The starting design was a nanobody that sat against two helices and the adjoining loops of an MmcQ-like protein from Pseudomonadota. All structures and binding changes described here were computed, and none was confirmed by measurement.

Target sequence: MQLDRVKSYLLSKPEAVEVYPFDNRTAVFKVQGKMFALLTRYQAKGLLNLKCQPDHAIELRDVFEEVIPAYHMNKRHWNSVMYEGSLPDGEIECLIDHSYALVVKGMKKSIKEGLVLRHGEMAVYGSDIQER

Starting nanobody: QVQLQESGGGLVQPGGSLRLSCAASGGSLGDYAMSWVRQAPGEGREWVSSILRDGGMAFYADSVKGRFTIARDNVKNTLYLLMDSLKSDDTAVYYCAKAGRIRRVETFEHWGQGTQVTVSS

Modelled complex:
Amino acid sequence: MQLDRVKSYLLSKPEAVEVYPFDNRTAVFKVQGKMFALLTRYQAKGLLNLKCQPDHAIELRDVFEEVIPAYHMNKRHWNSVMYEGSLPDGEIECLIDHSYALVVKGMKKSIKEGLVLRHGEMAVYGSDIQER
Amino acid sequence: QVQLQESGGGLVQPGGSLRLSCAASGGSLGDYAMSWVRQAPGEGREWVSSILRDGGMAFYADSVKGRFTIARDNVKNTLYLLMDSLKSDDTAVYYCAKAGRIRRVETFEHWGQGTQVTVSS
Repeated sequence: MQLDRVKSYLLSKPEAVEVYPFDNRTAVFKVQGKMFALLTRYQAKGLLNLKCQPDHAIELRDVFEEVIPAYHMNKRHWNSVMYEGSLPDGEIECLIDHSYALVVKGMKKSIKEGLVLRHGEMAVYGSDIQER
Repeated sequence: QVQLQESGGGLVQPGGSLRLSCAASGGSLGDYAMSWVRQAPGEGREWVSSILRDGGMAFYADSVKGRFTIARDNVKNTLYLLMDSLKSDDTAVYYCAKAGRIRRVETFEHWGQGTQVTVSS
């Protein structure tokens, strides 16, 4: 997946915004002020950092070669995805959707209910109902 | 060792629905990511869907996304594939297997015997 496509998909998530809180190169993607994705580079490779529950984070590293412990982030709740490799777009999108849903699920009730009211349950949580 | 047995296949018209089951014995499904794979006549094996050990995350081939749902019940030691909006291209023998690397069918183990799904008008 190319960088411009990854950014486009990240920004397609409900109320997603792109910010640069650290420098002019590290894109951070937030919903309601909470980070759900970070784009960075390491040794000329594009990395997409995504939030994940600890048990899923470990298992994802086992089942996907392109998923590694997060670079420069909490490795318990975050993975890095080598999105420029052979991992299909659909899998990368699924990992983004999971990170987004997990971040929203941790929000105050009024905030997450407002997101669902404005955008619909599918747009916010996708088919990942078991994580609610 | 885990042994897998698929069931629930059959003949259905286009637009129809089926639920496949994969019963496990000799071990717990809860220890493994699980996959569905299909093979049409004269074709190679095609990865369909995978689900993580606790059912928390699922992945789908583009050809079935939005139409098929993988699920697991670790208490009943059973894997499911709920198939909606079936098309003739979905005609195949469906297998469940212990996943290795997702999408890399050559890494899968403990294959069941398969169940036939036929979609025809």

Residues are numbered sequentially along each chain, without an antibody scheme. In CDR2, binder Leu52, Arg53, Asp54 and Met57 lay along the target helix bearing His56, Glu59 and Leu60, while binder Phe59 rested on target Leu60, Phe64, Cys94 and Leu95. In CDR3, binder Arg101 to Arg104 engaged target Arg61 to Glu65 and Pro88.

## Mutant 1: R53Y and R103G

R53Y with R103G was predicted to be strongly destabilizing for binding. Binder Arg53 had held target Glu59 through a salt bridge and a backbone hydrogen bond, and binder Arg103 had leaned on target Pro88. The mutant could not be placed reliably. Losing positive charge beside an acidic surface was a plausible cause, and the starting design remained the running best.

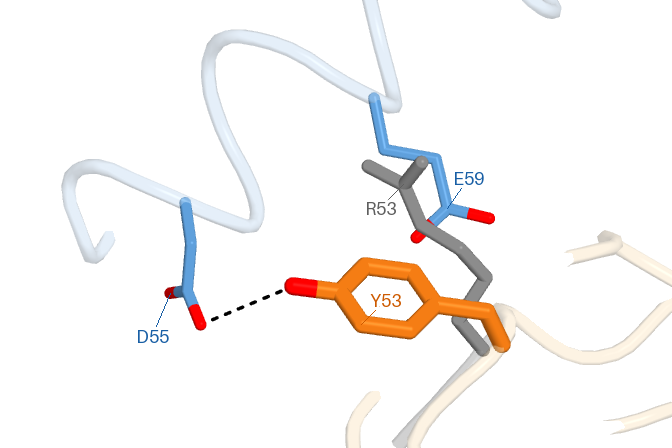
R53Y beside target Asp55 and Glu59, with the old side chain in gray, the new one in orange and target residues in blue. In every panel, a dashed line is a polar contact in that particular model; the discussion ignores those that don't recur across predictions.

## Mutant 2: M57I and R103H

Upon M57I and R103H, the complex was predicted to form more readily. Binder Ile57 kept methionine's contacts with target His56 and His98 but lost Leu60. Binder His103 stayed on target Pro88 and added packing and a hydrogen bond to target Glu91. That bond may have helped, although the mutations were not separated. Both were carried forward.

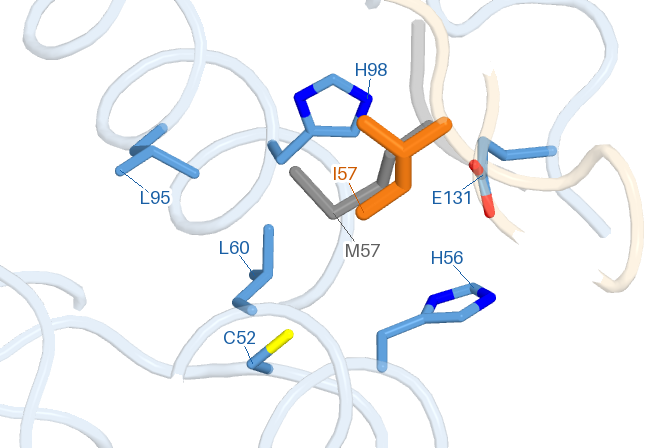
M57I near target His56, Leu60, Leu95 and His98.

## Mutant 3: A33P and L52F

A33P with L52F made predicted binding much weaker. Binder Ala33, in CDR1, had grazed target Glu59 and Val63, while binder Leu52 had nestled against target His56, Glu59 and Leu60. No dependable bound structure emerged. Proline may have distorted the loop, or phenylalanine may have crowded the helix, and neither was kept.

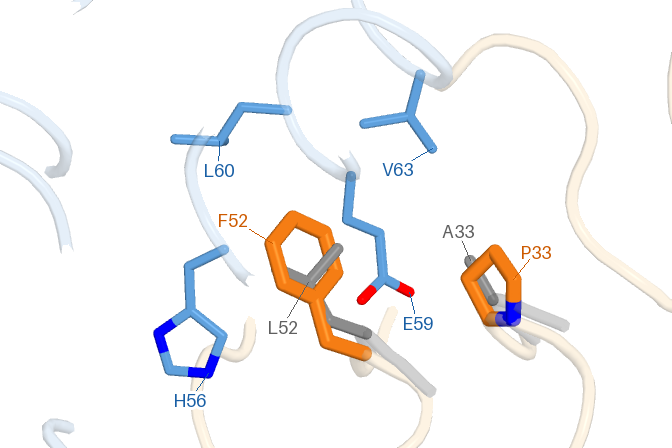
L52F and A33P facing target His56, Glu59, Leu60 and Val63.

## Mutant 4: A33T

A33T was computed to be stabilizing for binding. Where alanine had scarcely reached the target, binder Thr33 hydrogen-bonded to target Glu59 and packed against Val63. Threonine's hydroxyl and methyl groups appeared well matched to this pairing of acidic and nonpolar neighbours. The mutant became the running best.

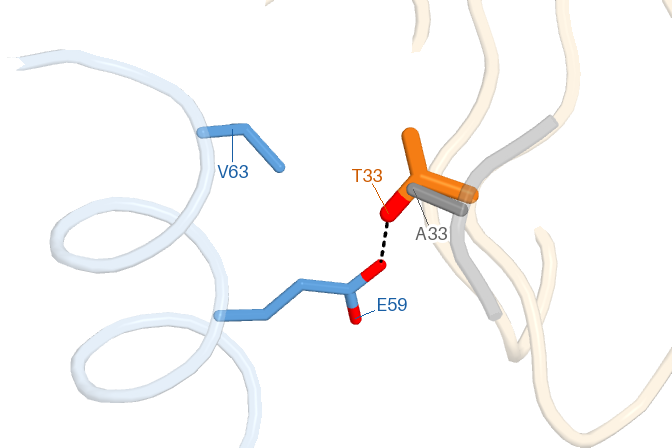
A33T beside target Glu59 and Val63.

## Mutant 5: L52V and R101K

With L52V and R101K, the complex was expected to form less readily. Binder Val52 touched only target Glu59, giving up His56 and Leu60. Binder Lys101 preserved arginine's packing and its hydrogen bond to the backbone of target Asp62, but lost the bond to Arg61. Either shortened reach could have contributed, and both mutations were discarded.

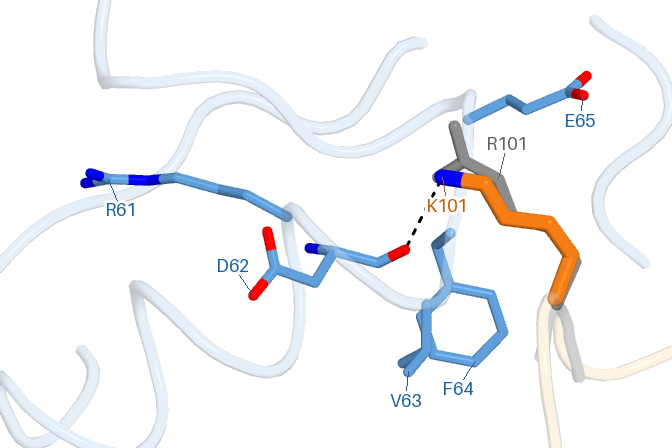
R101K along the target segment from Arg61 to Glu65.

## Mutant 6: I57Y and A58I

I57Y with A58I made modelled binding stronger. Binder Tyr57 retained target His56 and His98 and extended to Leu60 and Leu95, although binder Leu52 slipped off target His56. Binder Ile58, like alanine, only brushed target Cys94. Broader coverage by the ring was one possible explanation, but an indirect effect of A58I was another. The pair entered the running best.

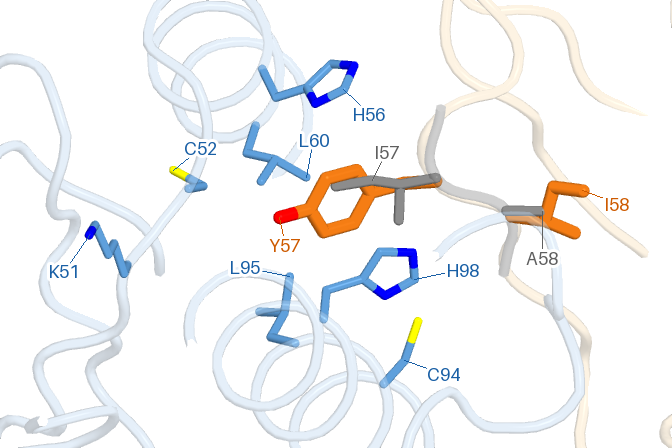
I57Y and A58I near target His56, Leu60, Cys94, Leu95 and His98.

## Mutant 7: R104K

R104K was predicted to be neutral for binding. Binder Lys104 maintained the salt bridge to target Glu65 without arginine's additional packing, suggesting that charge mattered more here than shape. The running best kept arginine.

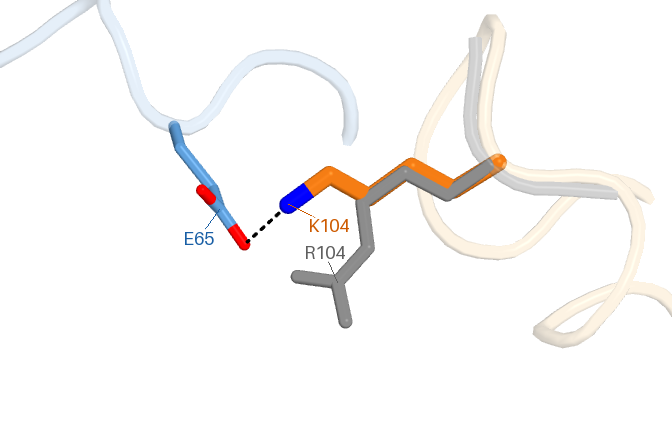
R104K opposite target Glu65.

## Mutant 8: I102Y

Upon I102Y, the complex was predicted to form far less readily. Binder Tyr102 kept the backbone-to-backbone hydrogen bond with target Val63, but its side chain lay on target Glu65, whereas isoleucine had covered Val63 and Phe64. Binder Arg101 also lost its bond to the backbone of target Arg61 and its packing against Val63 and Glu65. The larger ring apparently did not fit the nonpolar site and disturbed its neighbour, so isoleucine stayed.

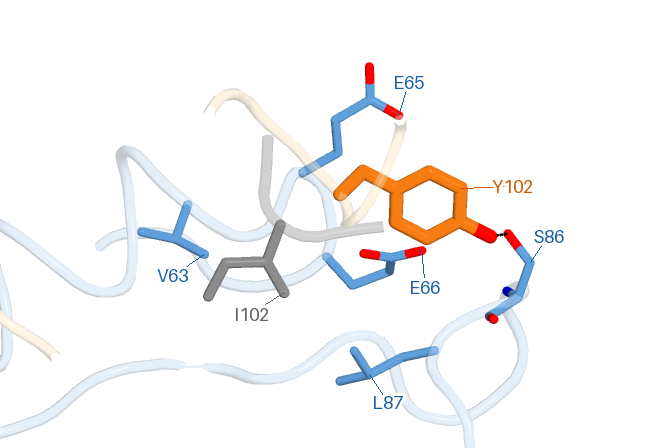
I102Y near target Val63, Glu65, Glu66 and Leu87, with the old binder laid onto the new pose.

## Mutant 9: L52N and D54L

L52N with D54L made computed binding much weaker. Binder Leu52 had rested on target Glu59 and Leu60, and binder Asp54 had hydrogen-bonded to target His56. The mutant's position was too uncertain to assign contacts. A polar amide at a packing site and a leucine incapable of side-chain hydrogen bonding were both plausible liabilities. Neither was retained.

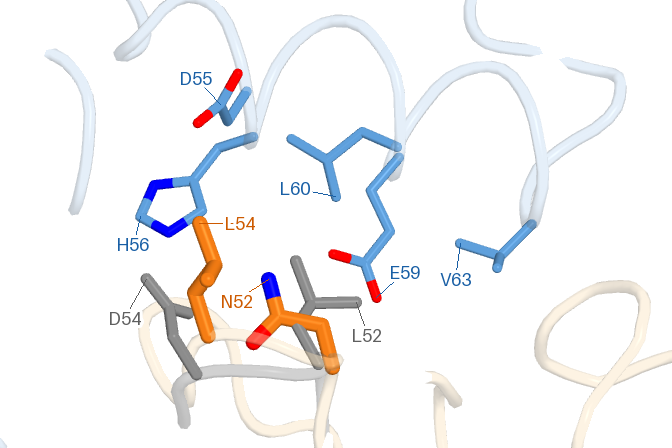
L52N and D54L near target His56, Glu59 and Leu60, with the mutant laid onto the earlier design's pose.

## Mutant 10: G100F

G100F was modelled as destabilizing for binding and was set aside. Binder Phe100, like glycine, only skimmed target Asp62 and Val63, so the contacts did not explain the result. CDR3 may have depended on glycine's small size or backbone freedom.

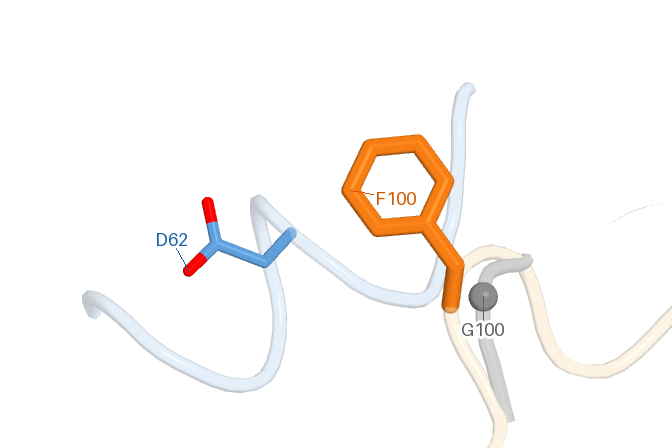
G100F beside target Asp62.

## Mutant 11: R101G and R104Y

After R101G and R104Y, the complex was expected to form far less readily. Binder Arg101 had gripped the backbone of target Arg61 and Asp62, and binder Arg104 had paired with target Glu65. No trustworthy binding arrangement was found, perhaps because both positive side chains facing this acidic stretch were gone. The running best was unchanged.

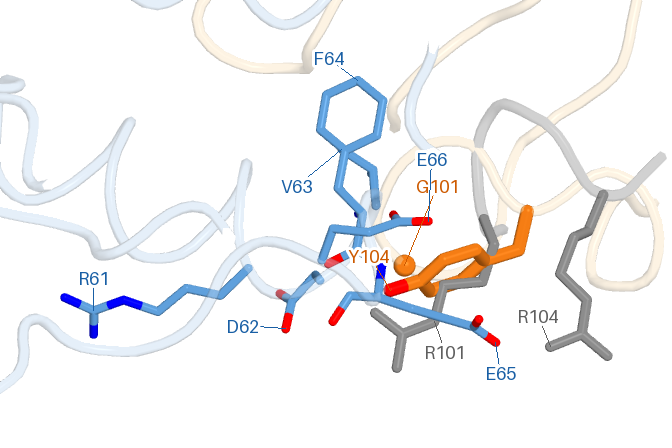
R101G and R104Y along target Arg61 to Glu66, with the mutant superimposed on the earlier design's pose.

## Mutant 12: Y57I and R104K

Y57I with R104K left predicted binding about the same, and the pair was not adopted. Binder Ile57 lost target Leu95 but held His56, Leu60 and His98. Binder Leu52 regained target His56, and binder Lys104 preserved the salt bridge to target Glu65. Since R104K alone had been neutral, tyrosine appeared to offer little over isoleucine in this background.

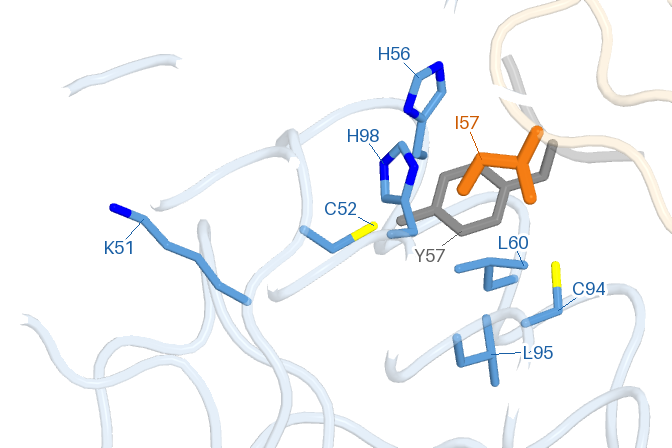
Y57I among target His56, Leu60, Leu95 and His98.

## Mutant 13: D54E

D54E was predicted to be strongly destabilizing for binding. Binder Glu54 lost aspartate's hydrogen bond and packing with target His56, and its carboxylate came close to target Asp55. One extra methylene thus seemed to exchange a favourable contact for charge repulsion. Aspartate was retained.

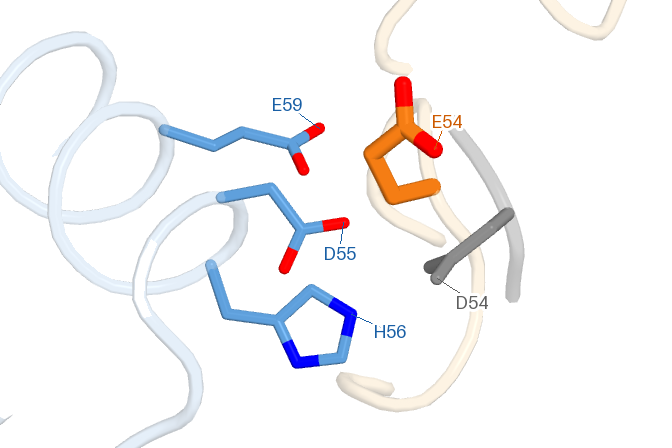
D54E beside target Asp55, His56 and Glu59.

## Mutant 14: Y57I and F108Y

Upon Y57I and F108Y, the complex was predicted to form more readily. Binder Ile57 kept target His56 and His98 while releasing Leu60 and Leu95, and binder Leu52 recovered target His56. Binder residue 108 made no persistent contact with the target before or after. The contacts did not clearly explain the gain. An effect of F108Y on CDR3 conformation was possible, but that mutation was never tested alone. Both joined the running best.

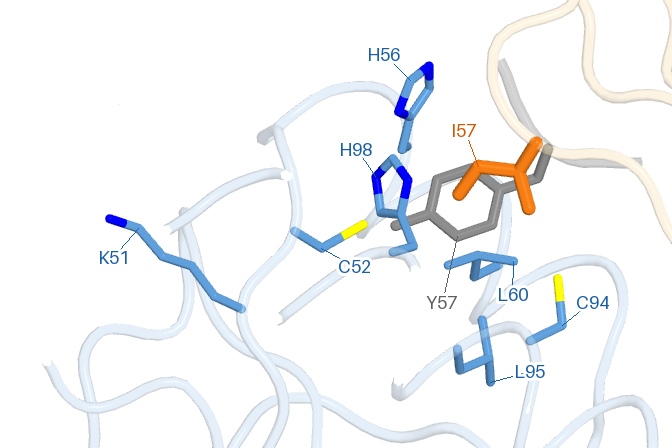
Y57I facing target His56, Leu60, Cys94, Leu95 and His98.

## Mutant 15: L52T and I58F

L52T with I58F made modelled binding weaker. Binder Thr52 retained only target Glu59, losing His56 and Leu60 as valine had. Binder Phe58 lay against target Ser127, whereas isoleucine had grazed Cys94. The parallel with valine suggested that short, branched side chains covered the helix poorly, although I58F may have contributed. Both were dropped.

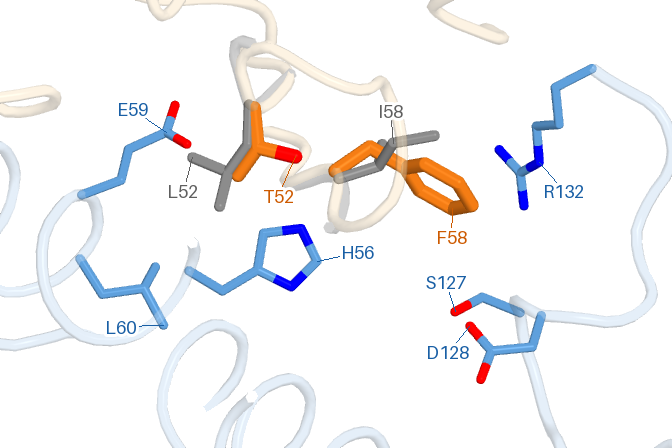
L52T and I58F near target His56, Glu59, Leu60 and Ser127.

## Mutant 16: I57R and G100Y

I57R with G100Y was computed to be severely destabilizing for binding. Binder Ile57 had sat against target His56 and His98, and binder Gly100 had lightly touched target Asp62 and Val63. The mutant could not be positioned with confidence. Charge at a packing site or bulk in place of glycine could have been responsible, and neither mutation was kept.

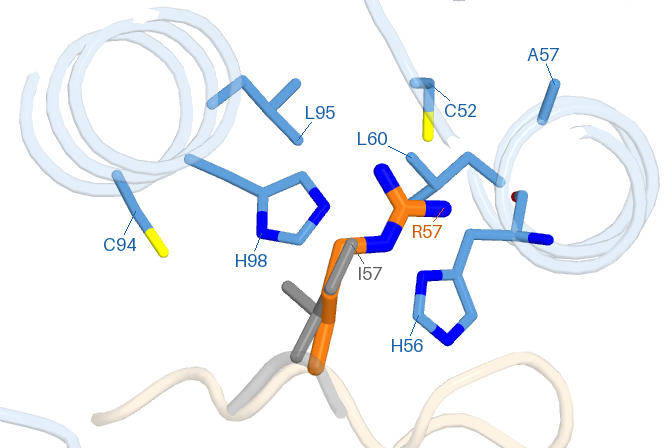
I57R near target His56, Leu60, Leu95 and His98, with the mutant laid onto the earlier design's pose.

## The final design and the target's preferences

Mutant 14 was the best design overall. It carried A33T, M57I, A58I, R103H and F108Y, had a confidently modelled interface, and was predicted to bind far better than the starting nanobody.

Final nanobody: QVQLQESGGGLVQPGGSLRLSCAASGGSLGDYTMSWVRQAPGEGREWVSSILRDGGIIFYADSVKGRFTIARDNVKNTLYLLMDSLKSDDTAVYYCAKAGRIHRVETYEHWGQGTQVTVSS

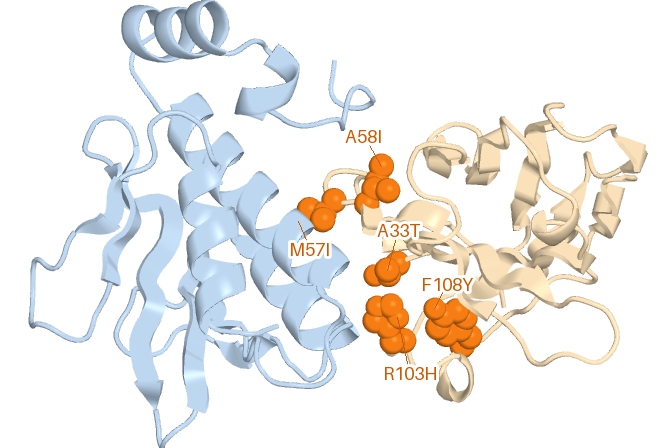
The whole final complex, with the target in pale blue, the binder in pale orange and side chains that differ from the start as orange spheres.

The predictions favoured a binder that combined moderate nonpolar bulk with well-placed polar groups. Along the target helix from His56 to Val63, they favoured threonine at binder position 33, leucine at 52, arginine at 53 and the short aspartate at 54. Binder position 57 accepted isoleucine or tyrosine, with isoleucine beside it at 58. Binder Phe59 covered the nonpolar patch between the helices but was never varied.

In CDR3, the predictions favoured arginine at 101 for the target backbone, isoleucine at 102 for target Val63 and Phe64, and arginine or lysine at 104 for target Glu65. Binder His103, which bonded to target Glu91, and binder Tyr108 were supported only as members of paired mutations.

The clearest changes to avoid in the binder, each tested alone, were a longer acid at 54, phenylalanine at 100 and tyrosine at 102. With less certain attribution, the predictions also disfavoured replacing Leu52, placing proline at 33 or arginine at 57, and removing the positive charges that faced the target's acidic residues.